User: What surface of the target does this minibinder cover? The target is a bacterial peptidase A2 domain-containing protein, possibly just one domain of it, and the binder has 84 residues.

Target: MPIANCGFPPVSIIRGSNPPKVLSGRDALVMKGPTTAVEIGFNPDLFHSDPAVVQQAIASAHAQPPSQLVEALIDTGAGDSCIDEDLAQQLQLPLIDHQDGSGIGGKEKFNVYLGHVRIAALGIIQYGRFMGVKLKAGNQPHQALLGRTLFQGMLLVYDGRDGSVRLAV

Starting binder: MQIDANTKKGIEAMKYMAKFVKKANEKLEKEGKNKTPEELIKMLRKELKKFEKEITLDDLDKYLLVELLDAYIIVLVNKYIKNQ

Reply: It covers a largely hydrophobic surface, formed by the target's helical residues F47, P51, V54 and I58, its strand residues I96, I124 to Y127 and R129, and neighboring loops. The binder's N-terminal loop makes backbone hydrogen bonds with target I125 and Y127. Its first helix lies over the stretch from target F47 to I58, and its third reaches F47, P94, I96 and R129. All structures and changes in binding described here are computed, and none is measured.

User: The first round makes Q2→R and I74→V in the binder. What happens?

Reply: The pair is predicted to improve binding. In the N-terminal loop, Q2 hydrogen-bonds with target Q126 and the backbone of G153. R2 bonds to the backbone of target Q152 instead, while still resting against I124. In the third helix, the smaller V74 keeps isoleucine's contact with target I96. Arginine's longer reach may help, but neither substitution can be credited alone. Both are carried forward into the baseline, the best design so far.

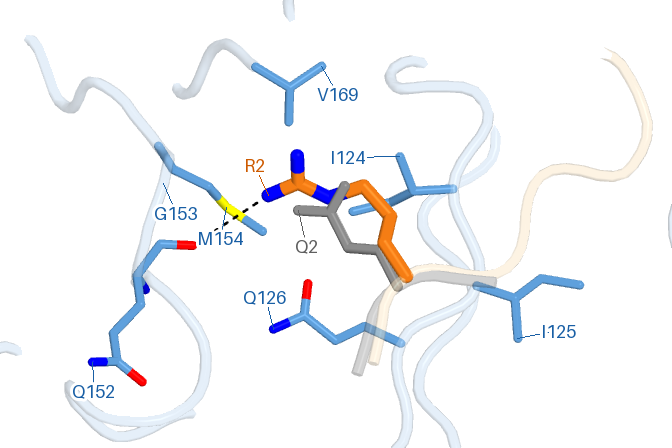
Binder Q2→R beside target I124 to Q126 and Q152 to M154, with the old side chain gray, the new one orange and target residues blue. Dashes in these pictures mark polar contacts in a single prediction; the text goes by what most predictions agree on, which may be fewer bonds.

User: What about D70→T, in the third helix?

Reply: It is predicted to be tolerated, with no clear gain, so the baseline stays. D70 forms a salt bridge with target R129, whereas the uncharged threonine has no lasting target contact. The bridge from binder E67 to R129 also goes, and binder L68 picks up target L114. These charge pairs may contribute little, or the new packing may offset their loss.

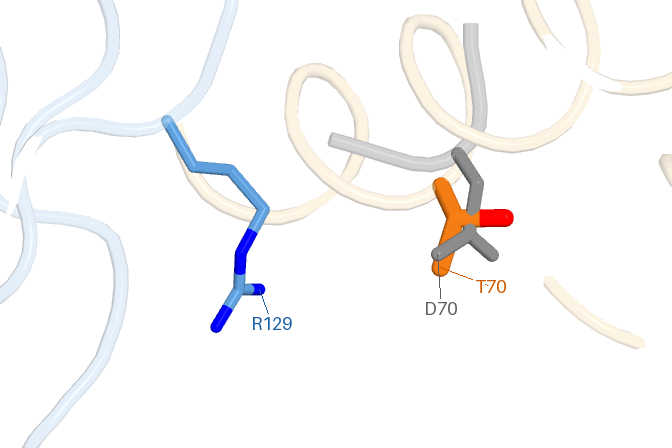
Binder D70→T beside target R129.

User: And Y63→A together with D70→Q?

Reply: Predicted binding is essentially unchanged, and neither is kept. Y63, in the third helix, only grazes target Q152, so alanine gives up little. Glutamine at 70 makes no stable contact, and target R129 again loses its salt bridges to binder positions 67 and 70. This strengthens the inference that those bridges are dispensable.

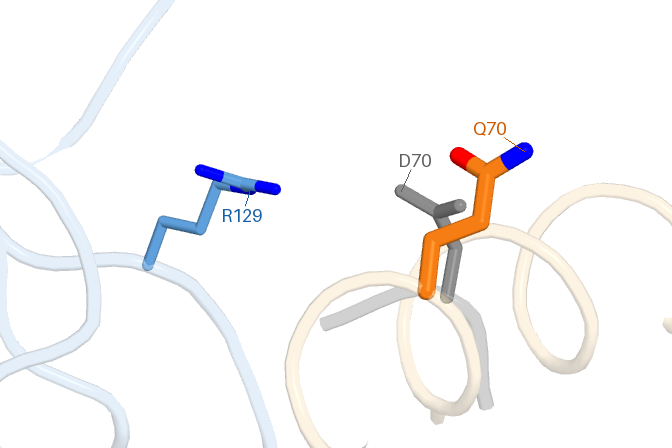
Binder D70→Q beside target R129.

User: How does V74→W fare?

Reply: This design is predicted to bind more weakly, so valine stays. Tryptophan lies against target I96 just as valine does, and binder L68 gains contact with target L114. The contacts do not explain the decline, though a large, rigid ring may fit this spot less comfortably than a compact aliphatic group.

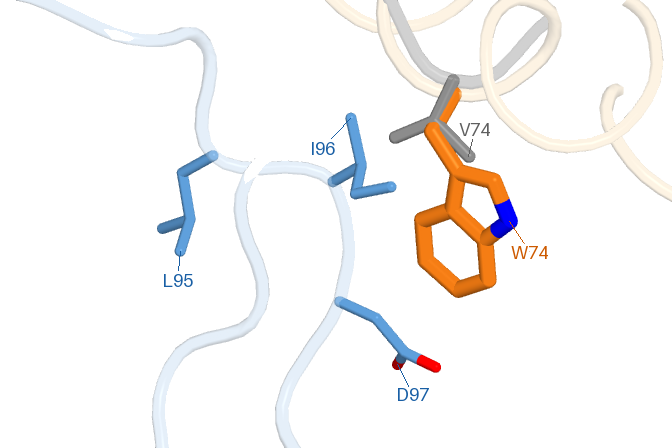
Binder V74→W with target L95, I96 and D97.

User: What do R2→N and E67→S do?

Reply: Together they are predicted to impair binding, and the baseline holds. The shorter N2 touches target Q126 but gives up arginine's packing against I124 and its hydrogen bond to the Q152 backbone. S67 replaces glutamate's salt bridge to target R129 with a backbone hydrogen bond. Since that bridge disappears harmlessly in earlier rounds, losing R2 is the likelier cause, although this round does not isolate it.

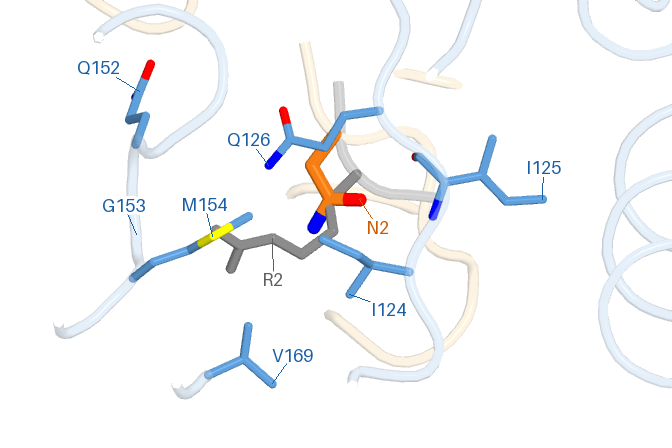
Binder R2→N with target I124 to Q126 and Q152 to M154.

User: What comes of A71→L, in the third helix?

Reply: It is predicted to leave binding about the same, and is not adopted. Alanine only brushes target I96, L114 and R129. Leucine settles against these and G128, and binder Y72 gains target F42. However, binder E67 and D70 lose their salt bridges to R129. The gains and losses may cancel, so more packing need not mean a better design.

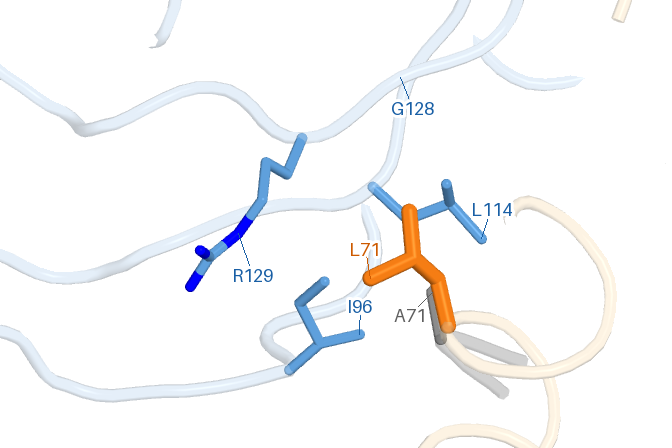
Binder A71→L among target I96, L114, G128 and R129.

User: What about A18→S, in the first helix?

Reply: This substitution is predicted to be advantageous, and S18 joins the baseline. Serine keeps alanine's contacts with target S49 and P51 and adds a hydrogen bond to the backbone of H48. Elsewhere, binder E67 gains a backbone hydrogen bond with target R129. The hydroxyl probably helps by partnering a backbone group in the target's loop while adding very little bulk.

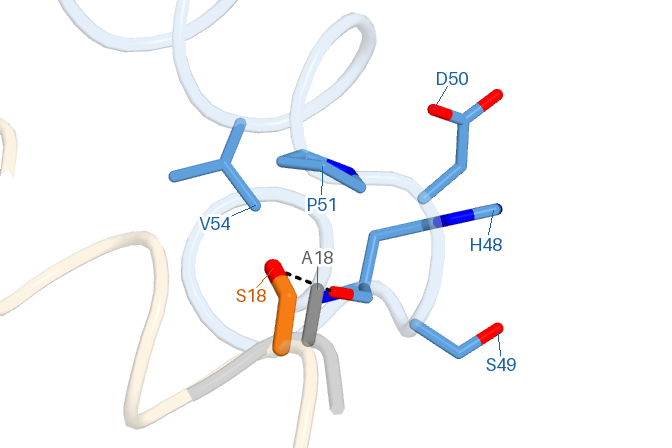
Binder A18→S with target H48 to P51 and V54.

User: And I3→L, in the N-terminal loop?

Reply: With leucine the design is predicted to bind more tightly, making it the new baseline. L3 retains isoleucine's packing against target I58 and Y127 and its backbone pairing with I125, and it also reaches L46. Next door, binder R2 now packs against and hydrogen-bonds to target Q126, alongside its bond to the Q152 backbone. Leucine has the same volume as isoleucine but branches farther from the backbone, so the benefit probably comes from shape.

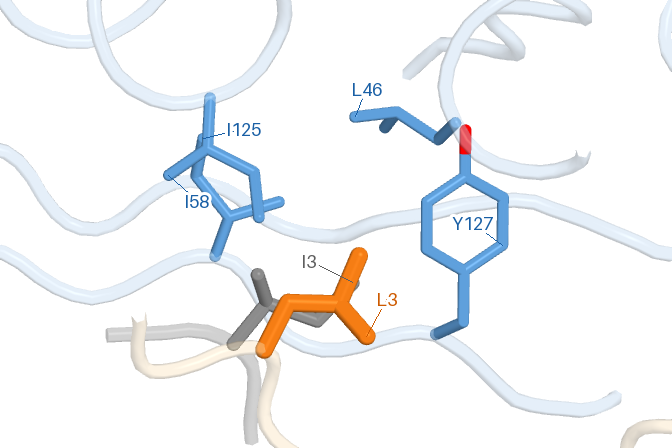
Binder I3→L among target L46, I58, I125 and Y127.

User: What does L3→F do at that same position?

Reply: It is predicted to be damaging, so leucine remains. Phenylalanine touches the same target residues, L46, I58 and Y127, and preserves the backbone pairing with I125. What disappears is the hydrogen bond from binder R2 to target Q126. The bulkier ring may shift the loop enough to disturb its neighbor.

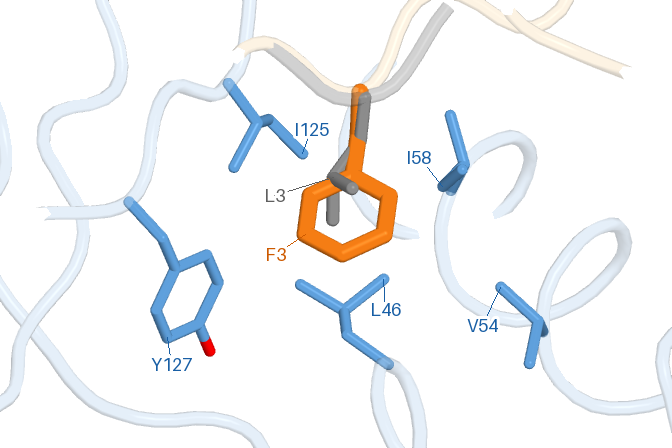
Binder L3→F among target L46, V54, I58, I125 and Y127.

User: Suppose D4→S and G10→Q come together?

Reply: The combination is predicted to impair binding and is dropped. Neither D4 in the loop nor G10 in the first helix has a persistent target contact. S4 only skims target I58, H62, G123 and I124, and Q10 still finds no partner. Binder R2, L3 and L60 gain contacts with target M154, H62 and Q152, respectively, while binder K15 loses target P51. These scattered changes offer no clear cause.

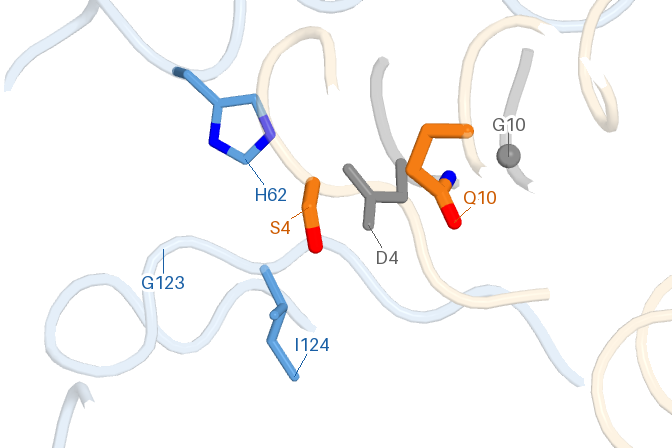
Binder D4→S and G10→Q with target H62, G123 and I124.

User: What about G10→Q alone?

Reply: Weaker binding is predicted here too, and glycine stays. Neither residue engages the target steadily, yet binder R2 loses its packing and hydrogen bond with target Q126, while binder L60 gains Q152. The effect looks indirect: a side chain at position 10 may alter how the N-terminal loop sits against the rest of the binder.

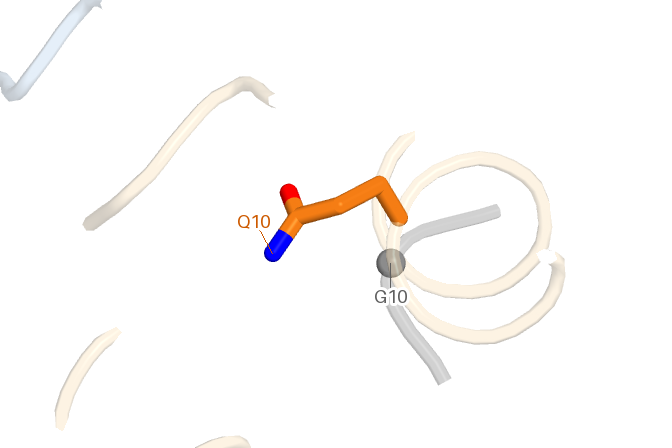
Binder G10→Q, with no target residue near enough to be drawn.

User: How do L3→Y and L68→Y turn out?

Reply: They are predicted to be severely damaging, and the baseline is unchanged. Y3 keeps the backbone pairing with target I125 but loses leucine's packing against L46, I58 and Y127. In the third helix, Y68 retains target F47 and Y127 and adds L114. Other contacts shift too: binder M1, R2 and M14 gain some, but K15 and S18 come away from target P51, and binder A71 from L114. Tyrosine's bulk and polar hydroxyl plausibly suit the hydrophobic site around position 3 poorly, though Y68 may share the blame.

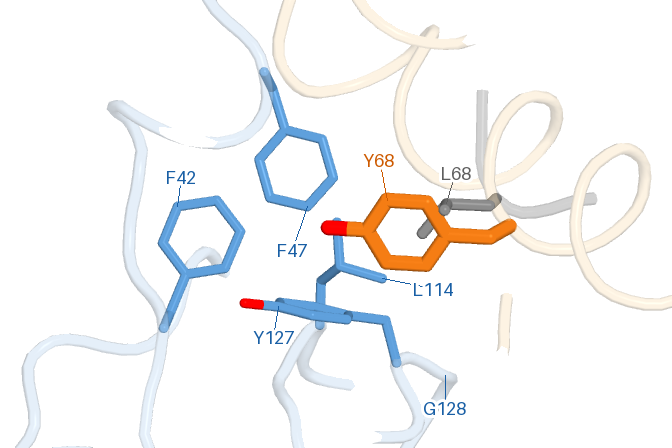
Binder L68→Y among target F42, F47, L114, Y127 and G128.

User: And D4→S with M17→L?

Reply: This variant is predicted to bind more weakly, so neither is carried forward. In the first helix, L17 rests on target F47 as methionine does, and S4 makes only glancing contact with I58. Binder L60 gains target Q152, but R2 loses its hydrogen bond to target Q126 and binder K15 leaves P51. The effect of M17→L itself cannot be separated out.

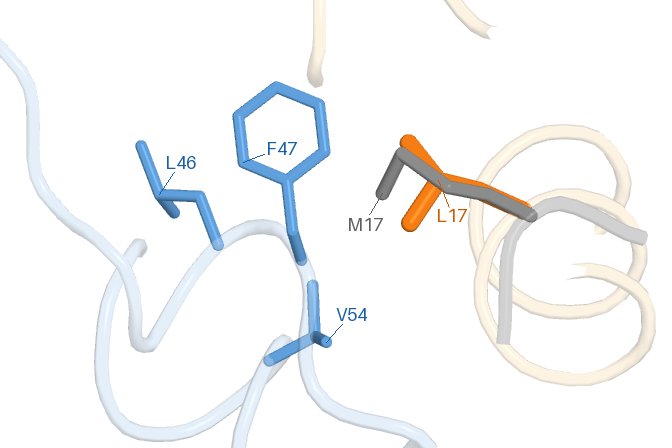
Binder M17→L with target L46, F47 and V54.

User: What does D4→S do by itself?

Reply: On its own it is predicted to impair binding, so aspartate stays. Where D4 has no steady partner, serine just brushes target H62. Meanwhile binder R2 stops packing against target Q126, and binder K15 again loses P51, as in every round containing S4. Aspartate may help organize the turn into the first helix, though that is an inference. This substitution could account for the decline seen alongside M17→L.

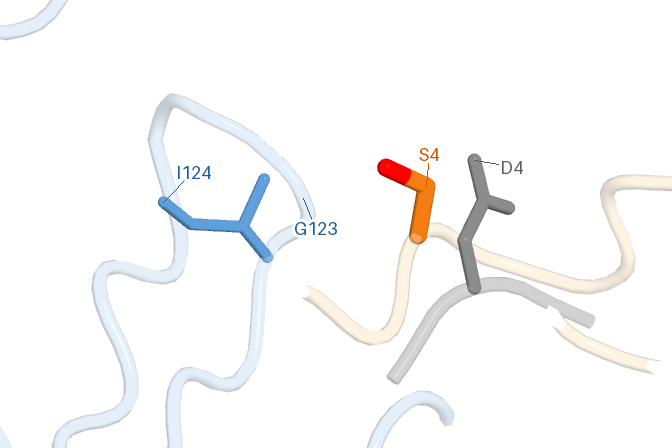
Binder D4→S near target G123 and I124.

User: What happens with A71→K?

Reply: The design is predicted to bind far more weakly, and alanine is retained. In the current baseline, A71 sits against target L114. Lysine contacts I96 instead, binder E67 loses its salt bridge to target R129, and binder R2 loses its hold on Q126. Leucine at 71 is tolerated in an earlier baseline despite breaking the same bridge, so charge is a likelier explanation than size. Lysine brings a positive group into hydrophobic surroundings next to the positive R129.

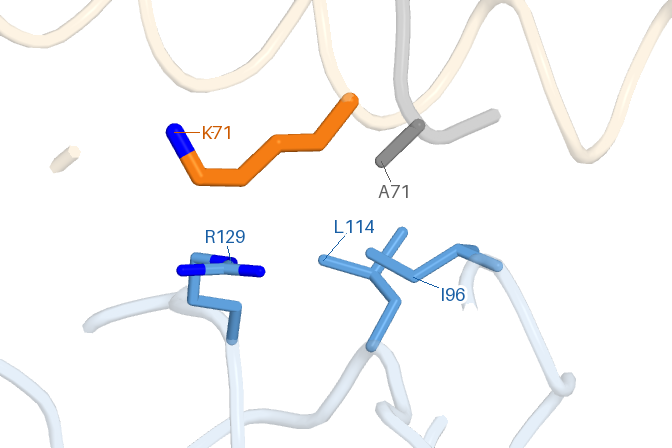
Binder A71→K with target I96, L114 and R129.

User: Which design is best overall?

Reply: It carries Q2→R, I3→L, A18→S and I74→V. It is predicted to bind much more tightly than the starting design, and its interface is modelled with confidence.

Final binder: MRLDANTKKGIEAMKYMSKFVKKANEKLEKEGKNKTPEELIKMLRKELKKFEKEITLDDLDKYLLVELLDAYIVVLVNKYIKNQ

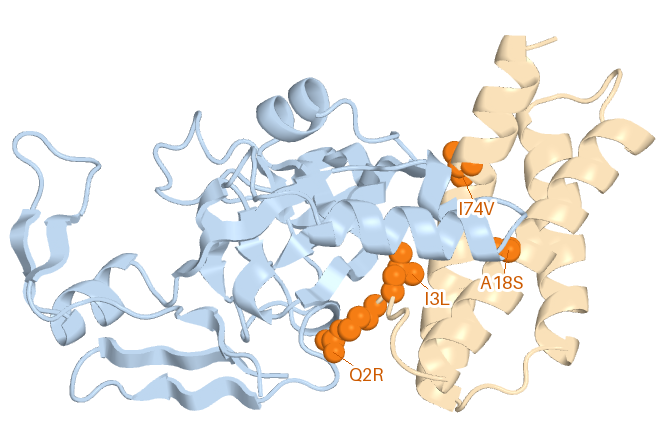
The whole final complex, with the target pale blue, the binder pale orange and the side chains that differ from the start as orange spheres.

User: So what does this target want from a binder?

Reply: The predictions favor an N-terminal loop whose backbone pairs with target I125 and Y127. Arginine suits binder position 2, reaching target Q126 and the Q152 backbone, and leucine suits position 3, fitting among target L46, I58 and Y127. In the first helix, they favor a small hydrogen-bonding serine at 18, facing the target's H48 backbone.

Hydrophobic side chains carry much of the remaining modelled interface. Binder M17, V21, L68 and Y72 surround target F47, and binder M14 covers V54 and I58, though none of these is varied alone. Position 71 accepts alanine or leucine beside target L114, and a compact valine serves at 74 against I96. The salt bridges from binder E67 and D70 to target R129 appear optional.

The predictions argue against aromatic rings at binder position 3, tryptophan at 74 and especially lysine at 71. They also favor keeping binder D4 and G10, which seem to matter even without steady contact with the target.